# An antibody Fv at the loops of a Toprim domain-containing protein

A tyrosine on a surface loop, flanked by a glycine and a glutamate, was the landmark of this site, and both chains of the starting antibody reached it. It belonged to the target, a Toprim domain-containing protein from candidate division MSBL1.

The target sequence, which may be one domain of the protein: MLSSEALEEIEKILDEIRQISKEGTPIIVEGEKDEKSLRELDIKGPIYHISGNQKSTLNFLESLRGYEKVVVLTDFDQEGDKLARFSSKHLPKLGVDAELDLRKKLKKYVRKGVKDIEGLSKFFKREKLENSKDNSRVNQNP

The starting antibody Fv: VH: QVQLVQSGAEVKKPGASVKVSCKAFGYTSRSSYMHWVRQAPGQGLEWVGWINLTKDRINYAQKFQGRVTMTRDTSISTAYMELSRLRSDDTAVYYCARPPSYTTSLAIWGQGTMVTVSS VL: DIQMTQSPSSVSASVGDRVTIACRASESVLPNLNWYQQRPGKAPQLLIYAAGFLHSGVPSRFSGSGSGTDFTLTINSLQPEDFATYYCQQSYGGSFTFGGGTKLEIK

Computed backbone of the complex, before any changes:
Amino acid sequence: MLSSEALEEIEKILDEIRQISKEGTPIIVEGEKDEKSLRELDIKGPIYHISGNQKSTLNFLESLRGYEKVVVLTDFDQEGDKLARFSSKHLPKLGVDAELDLRKKLKKYVRKGVKDIEGLSKFFKREKLENSKDNSRVNQNP
Amino acid sequence: QVQLVQSGAEVKKPGASVKVSCKAFGYTSRSSYMHWVRQAPGQGLEWVGWINLTKDRINYAQKFQGRVTMTRDTSISTAYMELSRLRSDDTAVYYCARPPSYTTSLAIWGQGTMVTVSS
Amino acid sequence: DIQMTQSPSSVSASVGDRVTIACRASESVLPNLNWYQQRPGKAPQLLIYAAGFLHSGVPSRFSGSGSGTDFTLTINSLQPEDFATYYCQQSYGGSFTFGGGTKLEIK
């Protein structure tokens, strides 16, 4: 169960993602279910799906040429970390800035409770509900 | 708010070159890209290319390779497009355009520069 | 380069009509297709980015959809100010291509 302070920090990170996404900066995720999870978190801008092997991944990254910046939100497991590192290595060669700090910050708070972006919305909403119950109990016991 | 102001109309003979300028006023958009798009009279839009204003990178449409040069002078917030070996079918309005942020969509447009190529 | 085929080349419609304009890419593209409106003598104006996202200030009667090779722009309940030429545009791999345009005329 996340602390009240951790939930506030996650909300700030999500608000930053929401704002950059609203401005049209694309987010790259592994698949469609990850996109659905982010939509449930009110992230409303463009989301593109990474697919396939490393050759297929490289072709995907090359398709992003012409973008100034992309936000990388791959899964929080070992494979997601590899994709994030691969993206951080190759996107700058294409002239594309890979925004990875938001993923890193988010991972720090959620990795013990969820391994993938697909599960993020349900995890965060559940933790907010549980925290609300705890705050109600604290306020009731002055 | 970013405003793009282009140089004035040009009349050129076949075989000459033209250099169109595009000056940015107001705060710089979050994008470093400047695009050039042309439109012949009564015709559709045709992308000419882009230049990245901070990283000195370019990409020209294949049709214009070898005839177009895009440059910038960041000290005066100005981008340039030069088209050489002009012919009559280069007669068009030439626009500069920019994305408003880190997207590829062209939300900010100059007023256009008419270039007429005639004998 | 990816070719963009836009259809129809012109359409005649009345105020209040629903109009759909199609755009097809010669290869599968990311859903980063953009739509523009251009009035005569004016610069183009962005309507929709990334296939289906409304640009700031664009009325909700405009919508876009599609992915892969097939994309559409829909105008619900056509208004007098909507009579213009519409262009799709793709940006796959940093190479930009416009469709040939669709002129929307009042009936």
């Amino acid at each position: 169960m996340l602390s009240s302070e951790a939930l506030e920090e996650i909300e700030k990170i999500l608000d930053e993602i929401r704002q950059i996404s609203k401005e049209g900066t694309p987010i790259i995720v592994e698949g469609e279910k990850d996109e659905k999870s982010l939509r449930e978190l009110d992230i409303k801008g463009p989301i593109y799906h990474i697919s396939g092997n490393q050759k297929s991944t490289l072709n995907f990254l090359e398709s992003l040429r012409g973008y100034e910046k992309v936000v990388v939100l791959t899964d929080f497991d070992q494979e997601g970390d590899k994709l994030a590192r691969f993206s951080s290595k190759h996107l700058p060669k294409l002239g594309v800035d890979a925004e990875l700090d938001l993923r890193k910050k988010l991972k720090k708070y959620v990795r013990k409770g969820v391994k993938d972006i697909e599960g993020l919305s349900k995890f965060f909403k559940r933790e907010k509900l549980e925290n609300s119950k705890d705050n109600s109990r604290v306020n009731q016991n002055p | 708010q970013v405003q793009l102001v282009q140089s004035g109309a040009e009349v050129k003979k076949p075989g000459a070159s033209v250099k169109v300028s595009c000056k940015a006023f107001g705060y710089t958009s979050r994008s470093s890209y400047m695009h050039w798009v042309r439109q012949a009279p009564g015709q559709g839009l045709e992308w000419v290319g882009w230049i990245n204003l901070t990283k000195d990178r370019i990409n020209y449409a294949q049709k214009f390779q070898g005839r177009v040069t895009m440059t910038r002078d960041t000290s005066i917030s100005t981008a340039y497009m030069e088209l050489s070996r002009l012919r009559s079918d280069d007669t068009a309005v030439y626009y500069c355009a920019r994305p408003p942020s880190y997207t590829t969509s062209l939300a900010i447009w100059g007023q256009g520069t008419m270039v007429t190529v005639s004998s | 380069d990816i070719q963009m085929t836009q259809s129809p080349s012109s359409v005649s419609a009345s105020v209040g009509d629903r109009v759909t304009i199609a755009c097809r890419a010669s290869e599968s593209v990311l859903p980063n297709l953009n739509w523009y409106q251009q009035r005569p003598g004016k610069a183009p104006q962005l309507l929709i980015y990334a296939a289906g996202f409304l640009h700031s200030g664009v009325p909700s009667r405009f919508s876009g959809s599609g992915s892969g090779t097939d994309f559409t722009l829909t105008i619900n309940s056509l208004q007098p100010e909507d009579f213009a030429t519409y262009y799709c545009q793709q940006s796959y791999g940093g190479s930009f291509t416009f469709g040939g345009g669709t002129k929307l005329e009042i009936k």

Every structure and effect on binding described here came from a structure prediction model, so each is a plausible estimate rather than a measurement. Residues are numbered sequentially along each chain, not by an antibody convention.

The landmark was target Y67. At the start, the heavy chain covered its loop, G66 to E68, and target E23 to T25. The light chain lay across target K44 to P46 and a patch formed by target Y48, F60 and S63. Each step applied several substitutions to the template, meaning the best design so far, so explanations for individual residues are inferences.

## Step 1: heavy-chain Y102->K and light-chain G93->A

With heavy-chain Y102->K and light-chain G93->A, predicted binding was greatly reduced. The tyrosine, in CDR-H3, had rested against target T25, E68 and K69, while the glycine, in CDR-L3, had formed a backbone hydrogen bond with target S63. The variant could not be placed reliably, leaving no new contacts to explain the result. Repulsion from target K69 or strain on replacing the glycine were possibilities. The starting design remained the template.

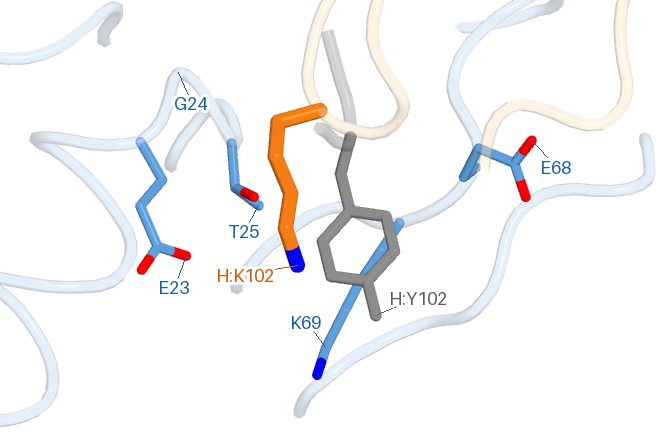
Heavy-chain Y102->K is shown with the old side chain in gray, the new one in orange, and target E23, G24, T25, E68 and K69 in blue. Here and below, any dashes link polar atoms that lie close in one sampled model; the description keeps to bonds found in a majority of the models.

## Step 2: heavy-chain S31->K, R57->N and S101->V

Heavy-chain S31->K, R57->N and S101->V were strongly disfavored by the calculation. Heavy-chain S31 had only grazed target E68, and heavy-chain R57 had skimmed target P92 to G95. Heavy-chain S101 had sat more firmly against target E23. Again no dependable arrangement of the complex emerged, so the cause stayed unclear, and nothing was carried forward.

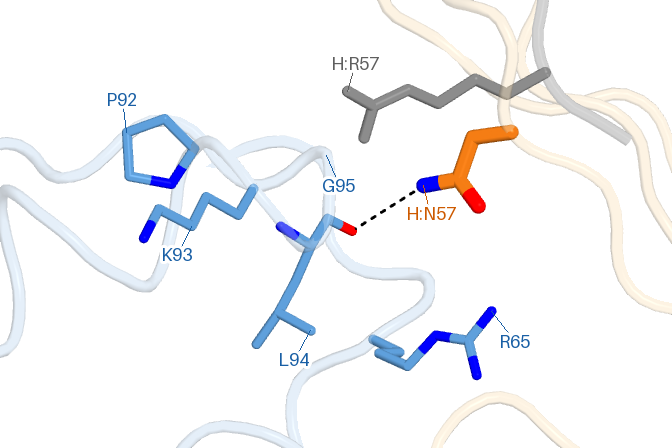
Heavy-chain R57->N is shown beside target R65 and P92 to G95.

## Step 3: heavy-chain S101->R, light-chain N32->V and F53->R

Predicted affinity decreased after heavy-chain S101->R with light-chain N32->V and F53->R.

Heavy-chain R101 gave up the serine's contact with target E23 and scarcely reached E68. Light-chain V32 leaned on target Y48 but could not reproduce the asparagine's hydrogen bond to Y67. Light-chain R53 bonded to the backbone of target K44, whereas the phenyl ring had covered K44, G45 and P46. Elsewhere, a salt bridge formed between heavy-chain K55 and target D97, while that between heavy-chain R30 and target E23 disappeared. The template was kept.

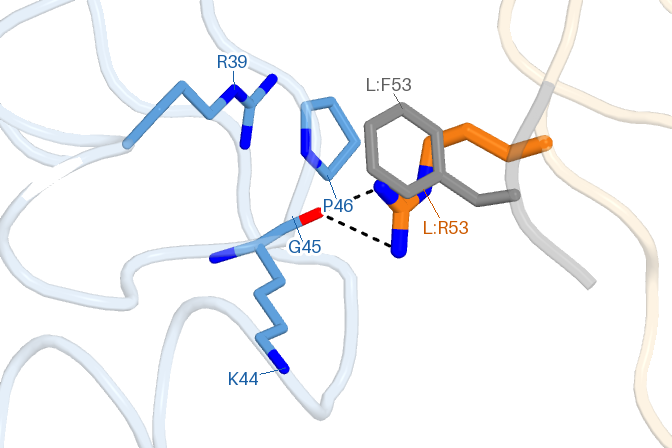
Light-chain F53->R is shown with target R39, K44, G45 and P46.

## Step 4: heavy-chain T104->N and light-chain S91->T

Heavy-chain T104->N and light-chain S91->T improved predicted binding. The threonine in CDR-H3 had touched target Y67, and the asparagine extended that contact to G66. Light-chain residue 91 stayed at the margin, near target R65. Heavy-chain S101 also gained a hydrogen bond to target T25, and heavy-chain Y102 paired its backbone with that of target E68, suggesting a better-seated CDR-H3. This variant became the template.

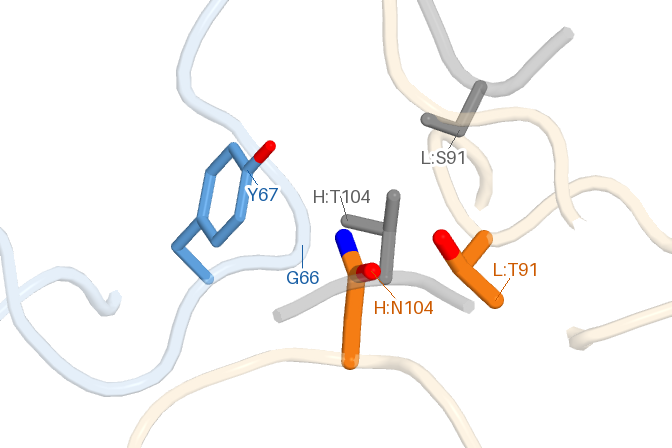
Heavy-chain T104->N and light-chain S91->T are shown with target G66 and Y67.

## Step 5: light-chain F53->W, T91->Q and F96->H

After light-chain F53->W, T91->Q and F96->H, computed binding went up. The broader tryptophan ring in CDR-L2 covered target K44, G45 and P46, where the template's phenylalanine had covered G45 and P46. In CDR-L3, the glutamine brushed target Y67 as well as R65 and G66, while the histidine lost the old ring's faint contact with G66. Heavy-chain N104 no longer lay against target G66 and Y67, so the contacts explained the gain only partly. All three substitutions entered the template.

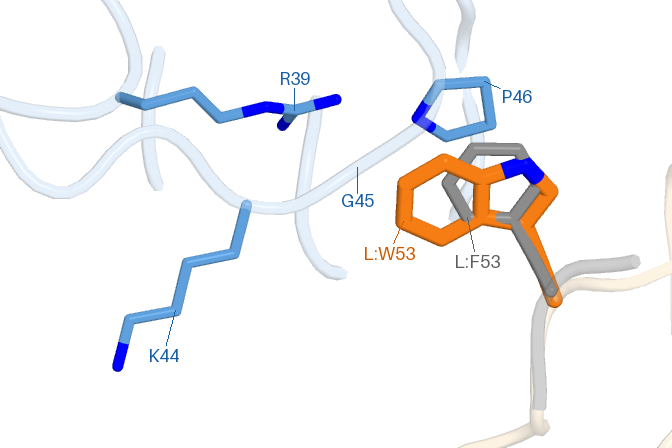
Light-chain F53->W is shown beside target R39, K44, G45 and P46.

## Step 6: heavy-chain R57->F and S101->L, light-chain W53->F

Heavy-chain R57->F and S101->L, together with the reversion light-chain W53->F, were favored by the calculation. The arginine in CDR-H2 had held no lasting contact, but phenylalanine settled against target K93, L94 and G95, where a leucine and the aliphatic stem of a lysine could plausibly accommodate a ring. Heavy-chain L101 exchanged the serine's hydrogen bonds to target E23 and T25 for contact with E68. Light-chain F53 covered the same residues as the tryptophan.

The antibody also shifted. Heavy-chain Y33 came against target G66 and Y67 and bonded to the Y67 backbone, while heavy-chain R30 lost its salt bridge to target E23, and heavy-chain S31 and Y102 lost hydrogen bonds to target E68. The new fit apparently outweighed these losses, and the variant became the template.

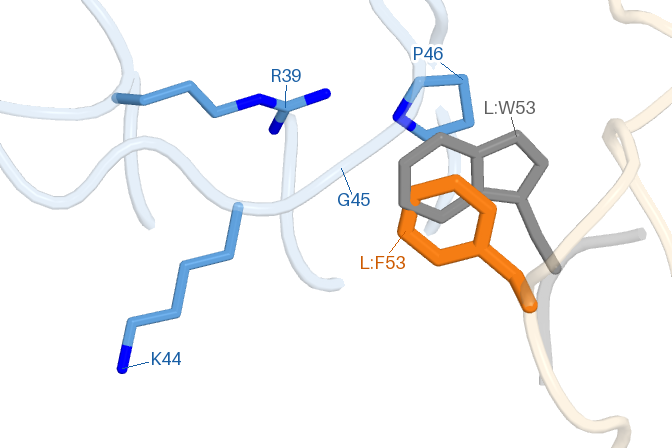
Light-chain W53->F is shown with target R39, K44, G45 and P46.

## Step 7: heavy-chain Y102->A and light-chain H96->F

With heavy-chain Y102->A and the reversion light-chain H96->F, predicted affinity increased. The tyrosine had contacted target E23 and T25. Alanine reached G24 as well, perhaps because a small side chain let the loops approach more closely. The restored phenylalanine only brushed target R65.

Heavy-chain K55 formed a salt bridge with target D97, and light-chain N32 and Q91 gained contacts with target S63. In exchange, heavy-chain W50 left target G66 and heavy-chain N104 lost a hydrogen bond to target Y67. Both substitutions were carried forward.

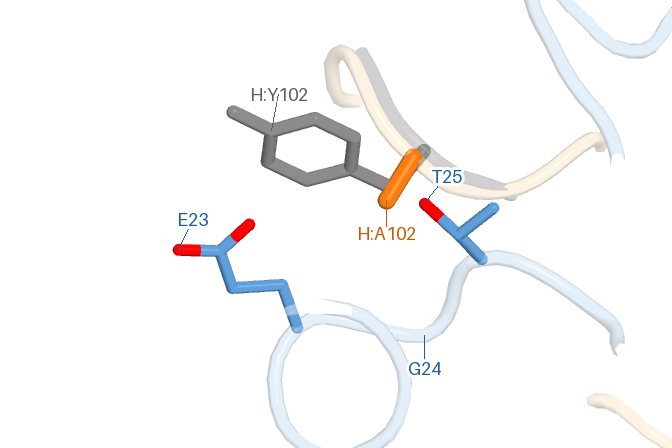
Heavy-chain Y102->A is shown with target E23, G24 and T25.

## Step 8: heavy-chain I58->L and N104->R

Heavy-chain I58->L and N104->R reduced predicted binding. The leucine lost the isoleucine's glancing contact with target R65. The arginine did more locally than the asparagine, touching target G66 as well as Y67 and bonding to the backbone of S63 and R65. However, heavy-chain K55 lost its salt bridge, and light-chain L30 parted from target Y48 and F60. Making room for the long side chain may have unsettled the wider interface. The template stood.

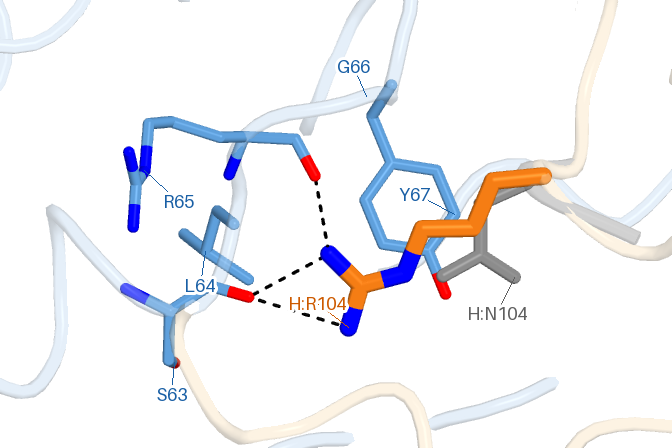
Heavy-chain N104->R is shown beside target S63 to Y67.

## Step 9: heavy-chain W50->P, light-chain L30->D and G93->N

Following heavy-chain W50->P with light-chain L30->D and G93->N, computed binding went down sharply. The tryptophan had lain against target R65 and the leucine against target Y48, F60 and S63, and neither replacement kept a stable contact. Aspartate is a poor partner for an aromatic patch, and proline may have distorted CDR-H2. Light-chain N93 gained a hydrogen bond to target R65, which the glycine had merely grazed, but heavy-chain Y33 lost its hold on target Y67 and E68. The variant was dropped.

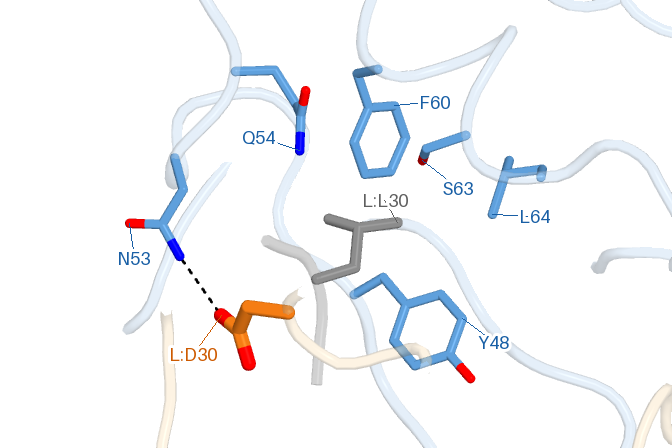
Light-chain L30->D is shown with target Y48, N53, Q54, F60, S63 and L64.

## Step 10: heavy-chain S32->R, light-chain L30->W and N32->M

Heavy-chain S32->R with light-chain L30->W and N32->M was heavily disfavored by the calculation. The arginine replaced the serine's side-chain hydrogen bond to target E68 with salt bridges to E68 and D97. The tryptophan, perhaps too bulky, left the leucine's patch and only skimmed target H49. The methionine touched target Y48, S63 and Y67 but lacked the asparagine's bond to the S63 backbone. Light-chain Q91 also lost its bonds to the backbone of target S63 and R65. The template did not change.

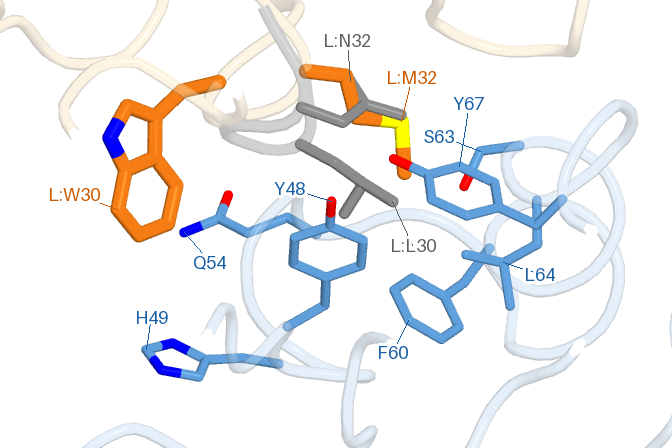
Light-chain N32->M and L30->W are shown with target Y48, H49, Q54, F60, S63, L64 and Y67.

## Step 11: heavy-chain N59->Q and light-chain F53->D

With heavy-chain N59->Q and light-chain F53->D, predicted affinity decreased steeply. The glutamine turned a faint contact with target R65 into a hydrogen bond. The aspartate, however, hardly met target K44, G45 and P46, a stretch whose glycine and proline probably suited a flat ring better than a small charged group. Light-chain N32 and Q91 also lost their bonds to the target S63 backbone. Neither substitution was retained.

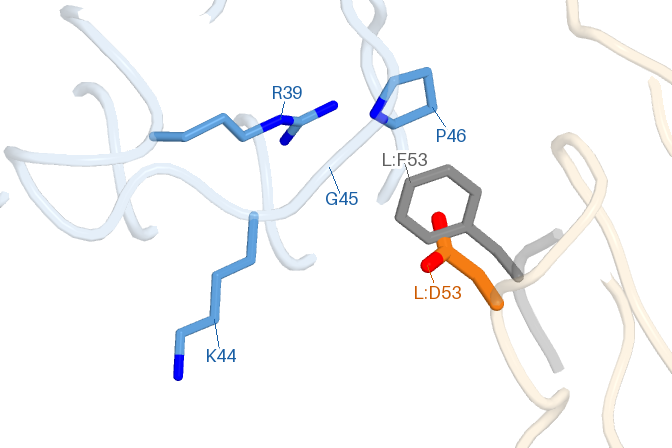
Light-chain F53->D is shown beside target R39, K44, G45 and P46.

## Step 12: heavy-chain Y33->F, light-chain S28->G and N32->D

Heavy-chain Y33->F with light-chain S28->G and N32->D left predicted binding essentially unchanged. Without the hydroxyl, the CDR-H1 ring lost its bonds to the backbone of target Y67 and G95. It also left E68 but stayed against G66 and Y67. Light-chain residue 28 remained peripheral, near target N53 and Q54. Light-chain D32 kept contact with target Y48 and bonded to Y67 instead of S63. A new bond from heavy-chain N104 to target Y67 may have helped offset the losses. The template was kept.

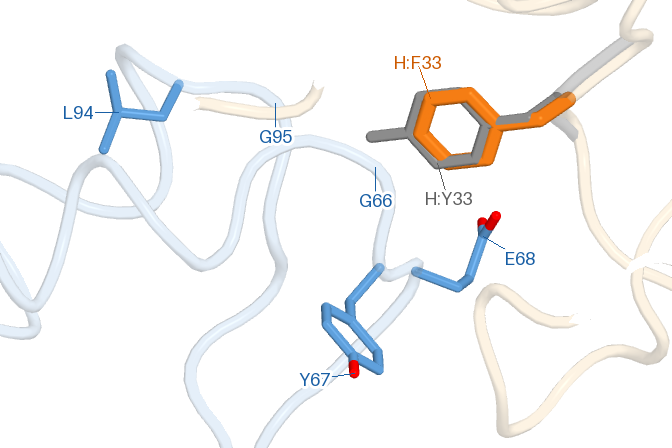
Heavy-chain Y33->F is shown with target G66, Y67, E68, L94 and G95.

## Step 13: heavy-chain Y33->T and T103->I, light-chain N32->S

Heavy-chain Y33->T and T103->I with light-chain N32->S sent computed binding far down. The short threonine kept only a trace of contact with target E68, abandoning the loop surface that tyrosine and phenylalanine had covered. Heavy-chain I103 met target G24 as its predecessor had. Light-chain S32 lost the bond to target S63 and scarcely reached Y48 or Y67. The two shortened side chains were the likelier causes, and the variant was set aside.

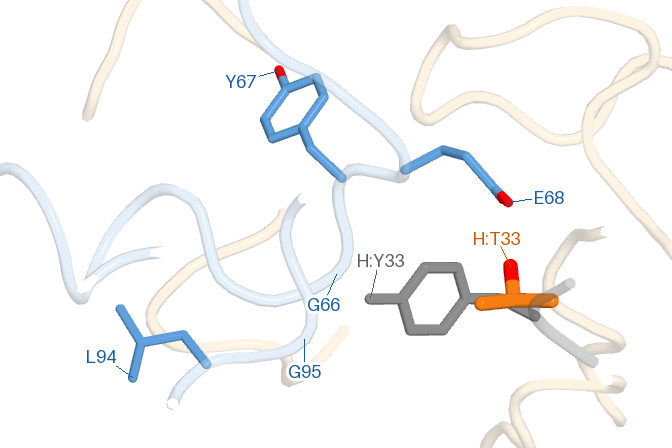
Heavy-chain Y33->T is shown beside target G66, Y67, E68, L94 and G95.

## Step 14: heavy-chain S32->R and N104->I, light-chain G94->H

After heavy-chain S32->R and N104->I with light-chain G94->H, predicted binding was much reduced. The arginine formed a salt bridge with target E68 in place of the serine's side-chain hydrogen bond, and the isoleucine added target G66 to the contact with Y67. The histidine, like the glycine, only grazed target R65. Losses lay elsewhere, as heavy-chain K55 parted from target D97 and light-chain L30 and N32 lost contacts with target S63. The template stayed as it was.

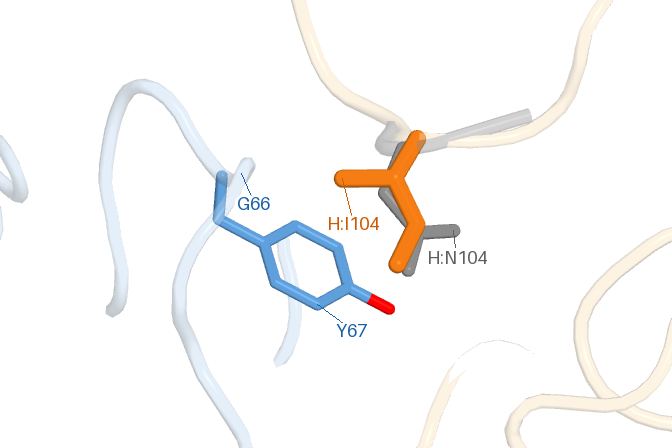
Heavy-chain N104->I is shown with target G66 and Y67.

## The resulting design

The best design was the template from step 7, whose predicted binding was greatly improved over the start and whose interface was modelled with confidence. It carried heavy-chain R57->F, S101->L, Y102->A and T104->N, and light-chain S91->Q.

Its sequence: VH: QVQLVQSGAEVKKPGASVKVSCKAFGYTSRSSYMHWVRQAPGQGLEWVGWINLTKDFINYAQKFQGRVTMTRDTSISTAYMELSRLRSDDTAVYYCARPPLATNSLAIWGQGTMVTVSS VL: DIQMTQSPSSVSASVGDRVTIACRASESVLPNLNWYQQRPGKAPQLLIYAAGFLHSGVPSRFSGSGSGTDFTLTINSLQPEDFATYYCQQQYGGSFTFGGGTKLEIK

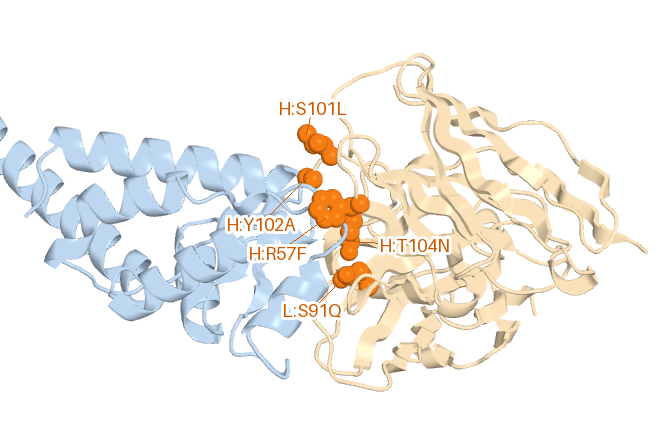
The whole final complex is shown with the target in pale blue, the binder in pale orange, and the side chains that differ from the start as orange spheres.

## What this target wanted from a binder

Although no substitution was tested alone, the predictions favored designs that laid rings against the target's glycine-containing loops. These were tyrosine or phenylalanine at heavy-chain 33 for target G66 and Y67, phenylalanine at heavy-chain 57 for target K93 to G95, and phenylalanine or tryptophan at light-chain 53 for target K44 to P46. The best design also set light-chain L30 against target Y48 and F60, heavy-chain W50 against target R65, heavy-chain L101 against target E68, and the small heavy-chain A102 against target E23 to T25.

The favored polar residues were mostly neutral. Heavy-chain S32 bonded to target E68, heavy-chain N104 lay beside target Y67, and light-chain N32 and Q91 bonded to the target backbone around S63. Heavy-chain K55 supplied a salt bridge to target D97.

The predictions disfavored designs with a charge at light-chain 53, aspartate or tryptophan at light-chain 30, threonine at heavy-chain 33, proline at heavy-chain 50, arginine at heavy-chain 32, or arginine or isoleucine at heavy-chain 104. Several of these gained a hydrogen bond or salt bridge while loosening the light chain's hold around target Y48 and S63, a trade the calculation suggested avoiding.